User: A lone tryptophan sits on a strand at the binding site of this HTH arsR-type domain-containing protein from Spirochaetales.

Target: MEIDFAKGSLILKAIADPTRICIVHILSCDEMCVCDLQEYFKLTQPTLSHHLGQLKAVGVVTSRREGKWMYYSINRDVVKFLTGFLDSVFLPGSECLCRTLETFGTGKETSC

Starting nanobody: EVQLVESGGGLVQAGGSLRLSCVASGIDIGEGSKAWYRQPPGNERDWVATINRVSPHYADSVKGRFTVSRDNAKNTLYLQMNSLEPEDTATYYCWDQRNDIWGQGTLVTVSS

The two are predicted to dock like this:
């Protein structure tokens, strides 16, 4: 299986922010609307909504509407992808790019 | 095995009150978001109320009349329904967001 560096990088970039990774952590416990999240942050609703939009754009969170309330929750499929991605990046294995150079001598089969 | 079992439905006159119960097995009622939905005869399932660890939220049609709560010791979610109207006639379902599990429902009939 190939490592999807582009997808993994986009997800990591989205959560590589102290506020956004804390939002992800809180949402791992419960789904919450923006007003619920305000109980944990000294941020305005527009600022929190902006952060949630960034997380939703890469699929880390999903949303559902009930009446006038928009609830956010963690996307567990993306979390599973990310943990597997990190294992693949750091774990030595037969599909490591370094082994491509040993097999072909030039290393031109695949690249980052 | 995760199960949700609703009870407390029945026939009640308009203006009356009824308390629904949803007993959970295999999950902790106090963890994650829980909700009540209802399906009026011949209609789609409508959202009623949601409870998480921060605050409950209600559909406009029931706000002020219905109260959602949970009792962790009994592992039970409640819906207190006051000032019932014939339009509240429906099968009421509890839902666990984390596992996407529904109860089988309990019928509430409000007569005029």
């Amino acid at each position: 299986m190939e490592i999807d560096f582009a997808k993994g990088s986009l997800i990591l970039k989205a959560i590589a922010d102290p506020t956004r990774i804390c939002i992800v952590h809180i949402l791992s416990c419960d789904e919450m609307c923006v007003c619920d999240l305000q109980e944990y942050f000294k941020l305005t609703q527009p600022t929190l909504s902006h952060h949630l939009g960034q997380l939703k754009a890469v699929g880390v969170v999903t949303s559902r509407r009930e009446g006038k309330w928009m609830y956010y929750s963690i996307n567990r499929d993306v979390v599973k992808f990310l943990t597997g991605f990190l294992d693949s990046v750091f774990l030595p294995g037969s599909e490591c790019l370094c082994r491509t150079l040993e097999t072909f001598g030039t290393g031109k089969e695949t690249s980052c | 095995e995760v199960q949700l079992v609703e009870s407390g439905g029945g026939l009640v006159q308009a203006g009356g009150s009824l308390r629904l119960s949803c007993v959970a097995s295999g999950i902790d009622i106090g963890e994650g978001s829980k909700a009540w939905y209802r399906q009026p005869p011949g209609n789609e399932r409508d959202w009623v109320a949601t409870i998480n660890r921060v605050s409950p939220h209600y559909a406009d049609s029931v706000k002020g009349r219905f109260t959602v709560s949970r009792d962790n010791a009994k592992n039970t979610l409640y819906l207190q329904m006051n000032s019932l109207e014939p339009e509240d006639t429906a099968t009421y379902y509890c839902w666990d967001q984390r596992n996407d599990i529904w109860g089988q429902g309990t019928l509430v009939t409000v007569s005029s």

How should I read each step?

Expert: Structures and outcomes alike are predicted from modelled complexes, not measured. Each variant is compared with the parent, the best design so far. Mutated residues are the binder's, and the residues they touch are the target's. Numbering is sequential along each chain.

User: Consider Gln97Tyr in CDR3, where glutamine rests against target Glu31. Does it raise, lower, or preserve binding?

Expert: It raises predicted binding and is kept. Tyr97 lies against Leu27, Cys29, Asp30, Glu31 and Ser73 and hydrogen-bonds to the Leu27 and Ile74 backbones, while its own backbone bonds to Arg76. The ring probably fills space that glutamine leaves open, anchored by its hydroxyl.

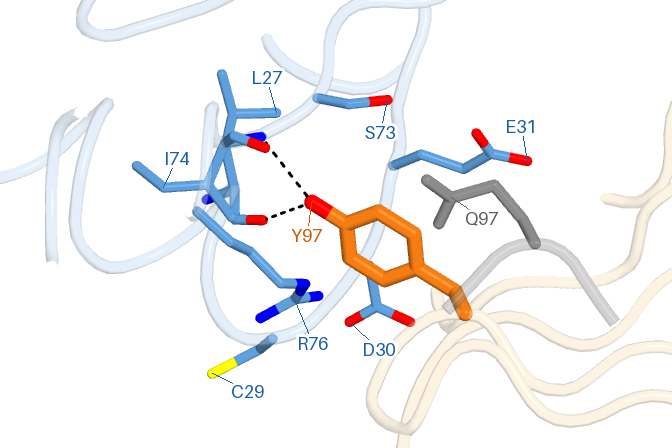
Gln97Tyr, old side chain gray and new orange, with target Leu27, Glu31 and Ile74 in blue. The close-ups each come from a single predicted structure, whose polar contacts are dashed; only those that persist from model to model count as bonds in the text.

User: Does Tyr97Asn, replacing that ring against Leu27 and Ser73, reduce affinity?

Expert: Yes, predicted affinity falls. Asn97 reaches only Glu31, apparently too short to span the patch.

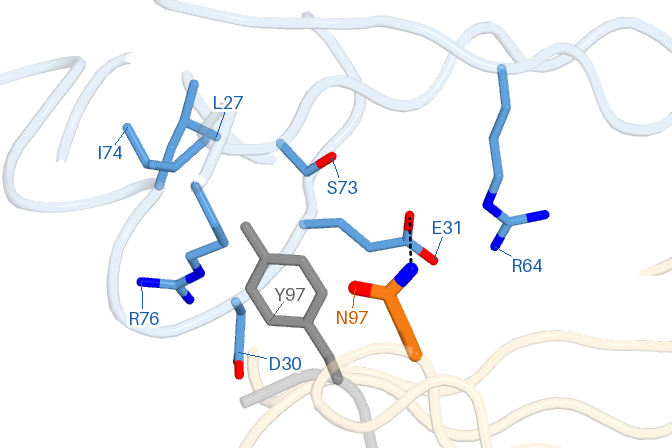
Tyr97Asn near target Leu27, Glu31 and Ser73.

User: Gly32 in CDR1 grazes Cys29 and Asp30; in CDR2, Arg53 grazes Asp30 and Tyr40, and Ser55 hydrogen-bonds to Asp36. Tell me if Gly32Asp, Arg53Lys and Ser55Thr together compromise binding.

Expert: Yes, modelled binding is compromised. Asp32 and the Lys53 backbone meet Asp30, while Thr55 loses the Asp36 bond. That loss or the adjacent acids could be responsible.

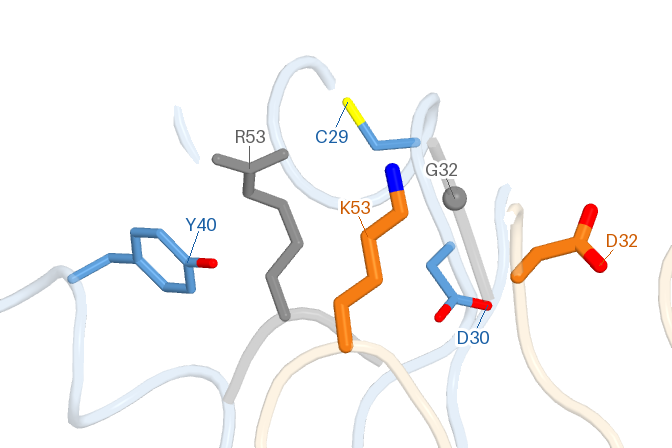
Arg53Lys and Gly32Asp with target Cys29, Asp30 and Tyr40.

User: Can Glu31Ile, Val54Ile and Arg98Ile be regarded as beneficial? Binder Glu31 has no steady partner, Val54 touches Met32, Asp36, Glu39 and Tyr40, and Arg98 bonds to the Cys29 backbone.

Expert: Yes, they are predicted to help, and all three carry forward. Ile31 stays free, Ile54 lies along helical Asp36, Glu39 and Tyr40, and Ile98 touches Cys29, its backbone bonding to Arg76. Removing a positive charge near target Arg76 may help, though no mutation is isolated.

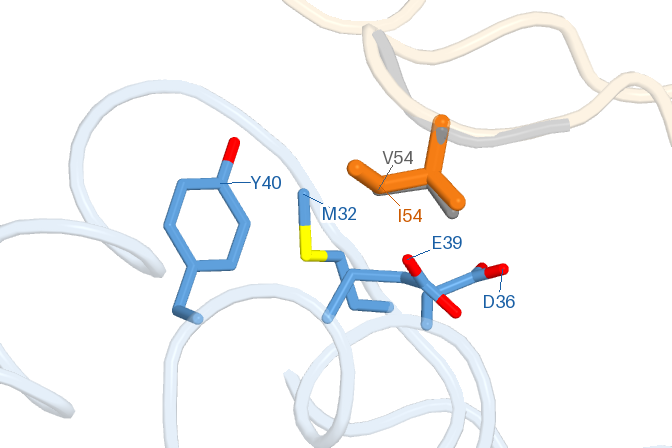
Val54Ile beside target Met32, Asp36, Glu39 and Tyr40.

User: His57 in CDR2 hydrogen-bonds to Asp36 and leans on Trp69 and Tyr71. Does the His57Trp variant lose affinity?

Expert: Yes, much predicted affinity is lost. Trp57 touches Glu31 and Tyr71 but drops the Asp36 bond, and binder Trp47 loses Trp69 and Tyr71. The larger ring probably crowds this aromatic cluster.

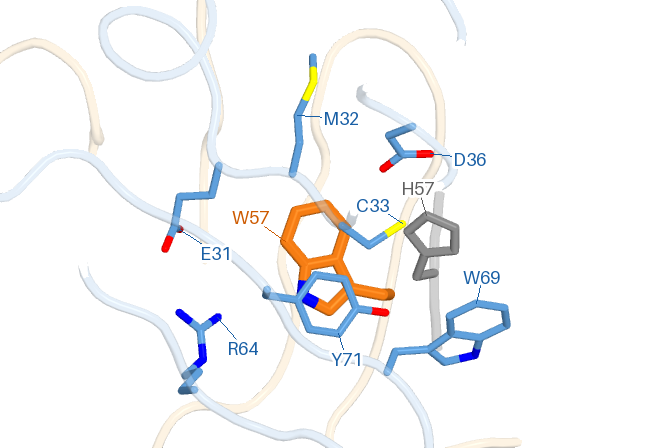
His57Trp among target Asp36, Trp69 and Tyr71.

User: Tyr58 in CDR2 brushes Trp69, and Trp95 in CDR3 rests on Glu31. If a variant with Tyr58Asn and Trp95Tyr were built, would it beat the parent?

Expert: Probably not; it is predicted to fall far short. No reliable complex emerges, so contacts cannot explain why.

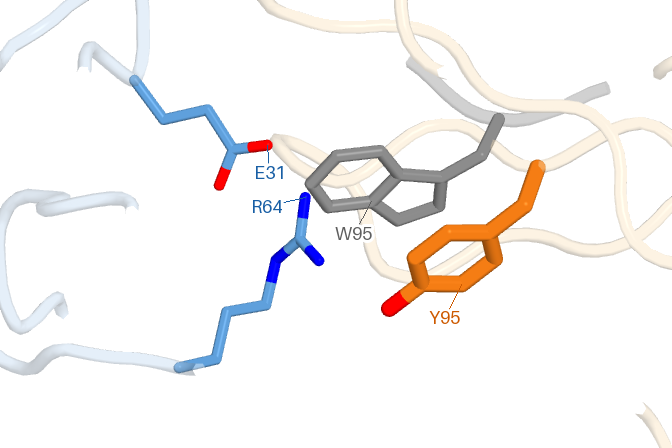
Trp95Tyr with target Glu31 and Arg64.

User: Consider His57Arg, at the histidine touching Asp36, Trp69 and Tyr71. Does binding rise, fall, or hold?

Expert: Predicted binding holds, and the parent stays. Arg57 forms a salt bridge with Asp36 and touches Trp69. Unlike tryptophan, flexible arginine seems able to preserve histidine's main roles.

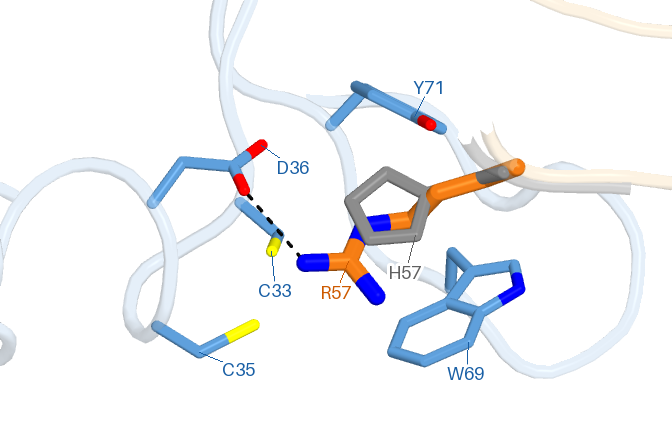
His57Arg near target Asp36, Trp69 and Tyr71.

User: Does pairing Asp28Thr with His57Arg reduce affinity? Asp28 in CDR1 has no steady contact, and His57 has those same three partners.

Expert: No, computed affinity stays about level, and neither is kept. Arg57 again pairs with Asp36, while Thr28 finds no partner, which probably explains its lack of effect.

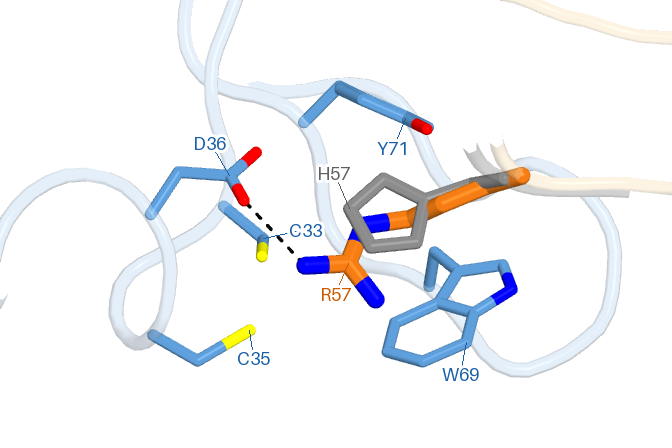
His57Arg beside target Cys35, Asp36 and Trp69.

User: Tell me if Ile54Val, Tyr97His and Ile98Arg compromise binding. Ile54 meets the Asp36 helix, Tyr97 the Leu27 patch, and Ile98 both Cys29 and Arg76.

Expert: Yes, predicted binding suffers badly. Val54 keeps the helix contacts, but His97 reaches only Glu31, and Arg98 puts positive charge beside Arg76. The CDR3 mutations are the likelier causes.

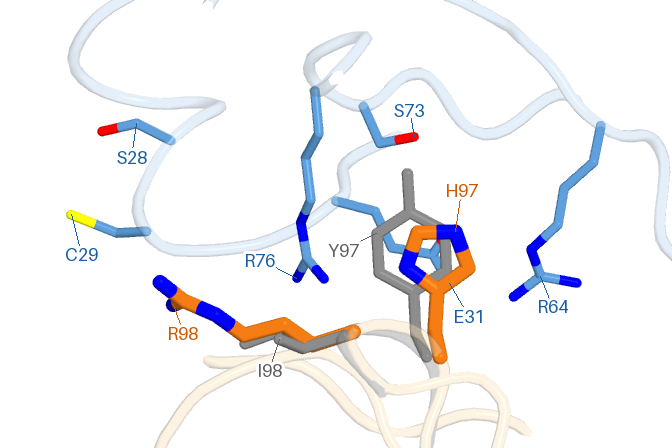
Tyr97His and Ile98Arg near target Glu31 and Arg76, with the old binder overlaid on the new pose.

User: Ser33 in CDR1 hydrogen-bonds with the target loop at Cys29, Asp30 and Glu31. Can Ser33Val be regarded as beneficial?

Expert: No, it is predicted to be highly detrimental, leaving no dependable binding mode. Valine lacks the hydroxyl, and its branching may keep the two backbones apart.

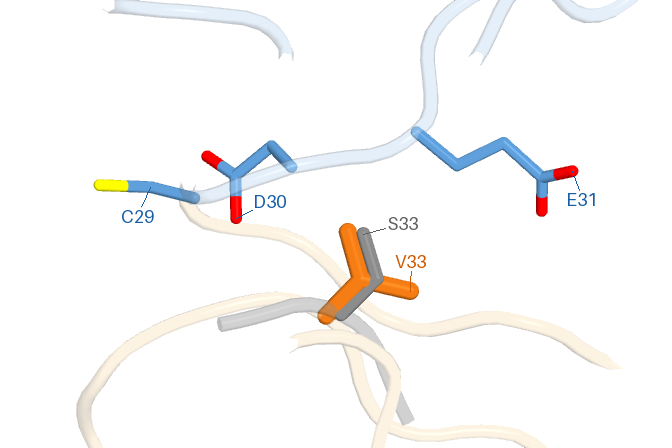
Ser33Val with target Cys29, Asp30 and Glu31.

User: Does a variant with Asn52Ile, Ser55Phe and Ile98Pro lose affinity? Asn52 in CDR2 bonds to Asp36 and the Glu31 backbone, Ser55 now skims Asp36, and Ile98 meets Cys29 and Arg76.

Expert: Yes, modelled affinity drops sharply, and the binder shifts. Ile52 touches Asp30, Glu31 and Tyr71, Phe55 lies on the Asp36 helix, and Pro98 disengages. Lost hydrogen bonds plausibly matter: isoleucine has no polar side chain, and proline no backbone NH.

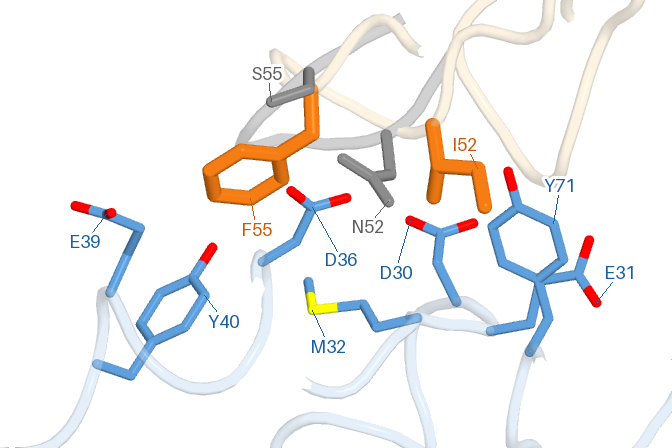
Asn52Ile and Ser55Phe near target Asp30, Asp36 and Tyr40.

User: Thr50 in CDR2 touches Tyr71, Ile54 the Asp36 helix, and Trp95 Glu31. Would a variant built with Thr50Glu, Ile54Asn and Trp95Asn beat the parent?

Expert: Probably not; expected binding is far weaker, with no trustworthy placement. Losing hydrophobic surface and adding an acid at this acidic site could both contribute.

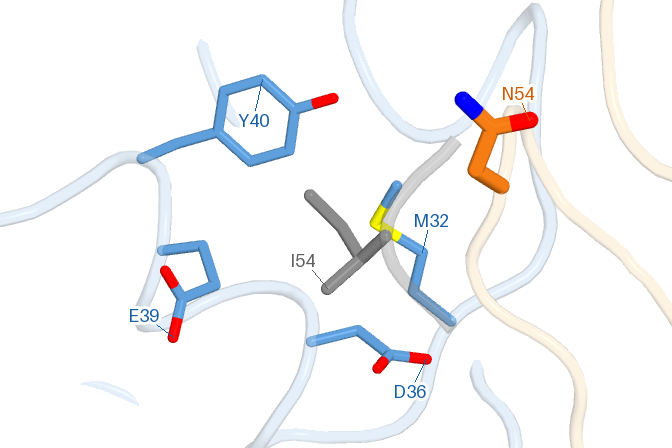
Ile54Asn near target Asp36 and Tyr40, with the variant overlaid on the parent's pose.

User: Consider Tyr97Trp, where tyrosine bonds to the Leu27 and Ile74 backbones. Does it raise, lower, or preserve binding?

Expert: It greatly lowers predicted binding, and the model cannot place the binder reliably. Aromatic character alone seems insufficient, as tryptophan is bulkier and lacks the hydroxyl.

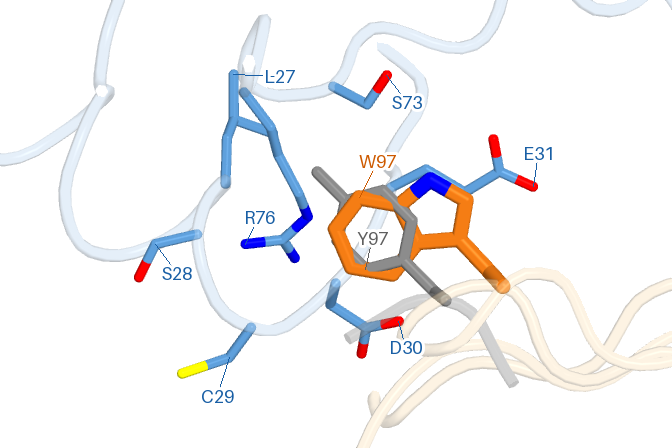
Tyr97Trp among target Leu27, Glu31 and Ser73.

User: Do Ile54Arg, Tyr97Val and Ile98Pro reduce affinity? The old residues meet the Asp36 helix, the Leu27 patch, and Cys29 with Arg76, respectively.

Expert: Yes, they reduce computed affinity. Arg54 gains a salt bridge to Glu39 and a hydrogen bond to Tyr40, but Val97 touches only Arg64 and Pro98 has no steady partner. The CDR3 losses probably outweigh those gains.

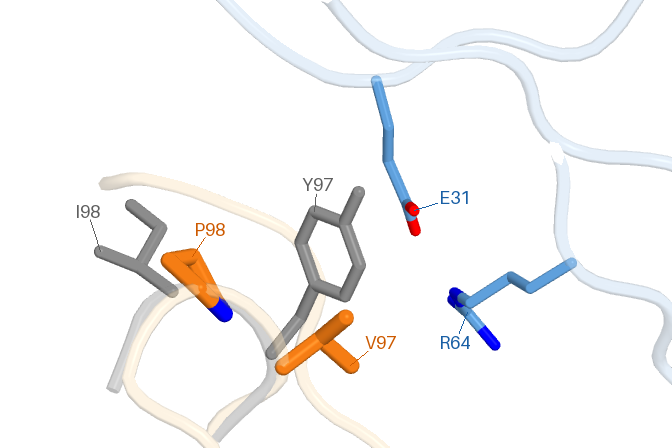
Tyr97Val and Ile98Pro with target Glu31 and Arg64, the old binder overlaid on the new pose.

User: Tell me if Pro56Ile with His57Arg compromises binding. Pro56 in CDR2 has no steady contact, while His57 meets Asp36, Trp69 and Tyr71.

Expert: It doesn't; it strengthens predicted binding, and both are kept. Arg57 pairs with Asp36, and binder Tyr37, Trp47 and Arg53 gain contacts with Glu66, Gly67 and Tyr40, respectively. His57Arg alone is neutral, so Ile56 seems to matter despite having no partner, perhaps by letting the loop settle differently.

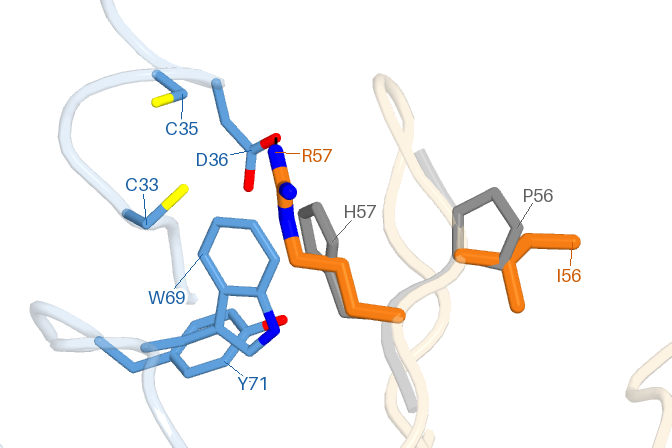
His57Arg and Pro56Ile with target Asp36, Trp69 and Tyr71.

User: Can Ser55Leu, Tyr97Ala and Ile98Leu be regarded as beneficial? Ser55 bonds to Asp36, Tyr97 covers the Leu27 patch, and Ile98 meets Cys29 and Arg76.

Expert: No, they are predicted to be very harmful, and no convincing complex forms. Losing the tyrosine ring and serine hydroxyl is a plausible cause, though the effects cannot be separated.

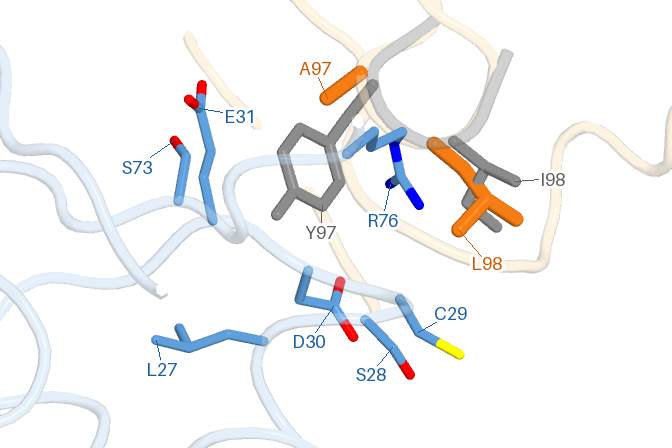
Tyr97Ala and Ile98Leu near target Leu27, Cys29 and Arg76, with the variant overlaid on the parent's pose.

User: Which design is best overall?

Expert: The one carrying Glu31Ile, Val54Ile, Pro56Ile, His57Arg, Gln97Tyr and Arg98Ile. Its interface is confidently modelled, and it is predicted to bind far better than the start.

Final nanobody: EVQLVESGGGLVQAGGSLRLSCVASGIDIGIGSKAWYRQPPGNERDWVATINRISIRYADSVKGRFTVSRDNAKNTLYLQMNSLEPEDTATYYCWDYINDIWGQGTLVTVSS

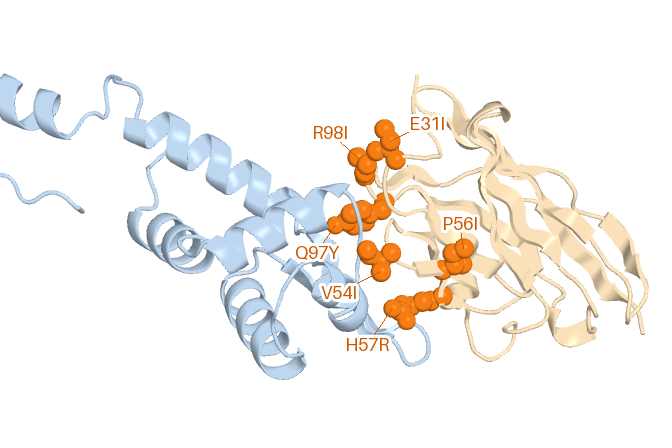
The final complex, target pale blue and binder pale orange, with mutated side chains as orange spheres.

User: What does this target want from a binder?

Expert: The predictions favor tyrosine at binder position 97, reaching the target's Leu27 and Ile74 backbones, and a small, polar serine at 33 against the loop around target Asp30. They favor polar partners for target Asp36: Asn52, Ser55, and histidine or arginine at 57, with arginine doing best beside Ile56. Isoleucines suit 54 and 98, though the evidence there, as at 52 and 55, comes from combined mutations. Binder Tyr37, Trp47 and Thr50 cover the target's strands, and Trp95 rests on target Glu31.

The predictions disfavor shrinking or enlarging Tyr97, valine at 33 and tryptophan at 57. Less certainly, they argue against proline or arginine at 98, replacing Trp95, and adding acids opposite this acidic surface.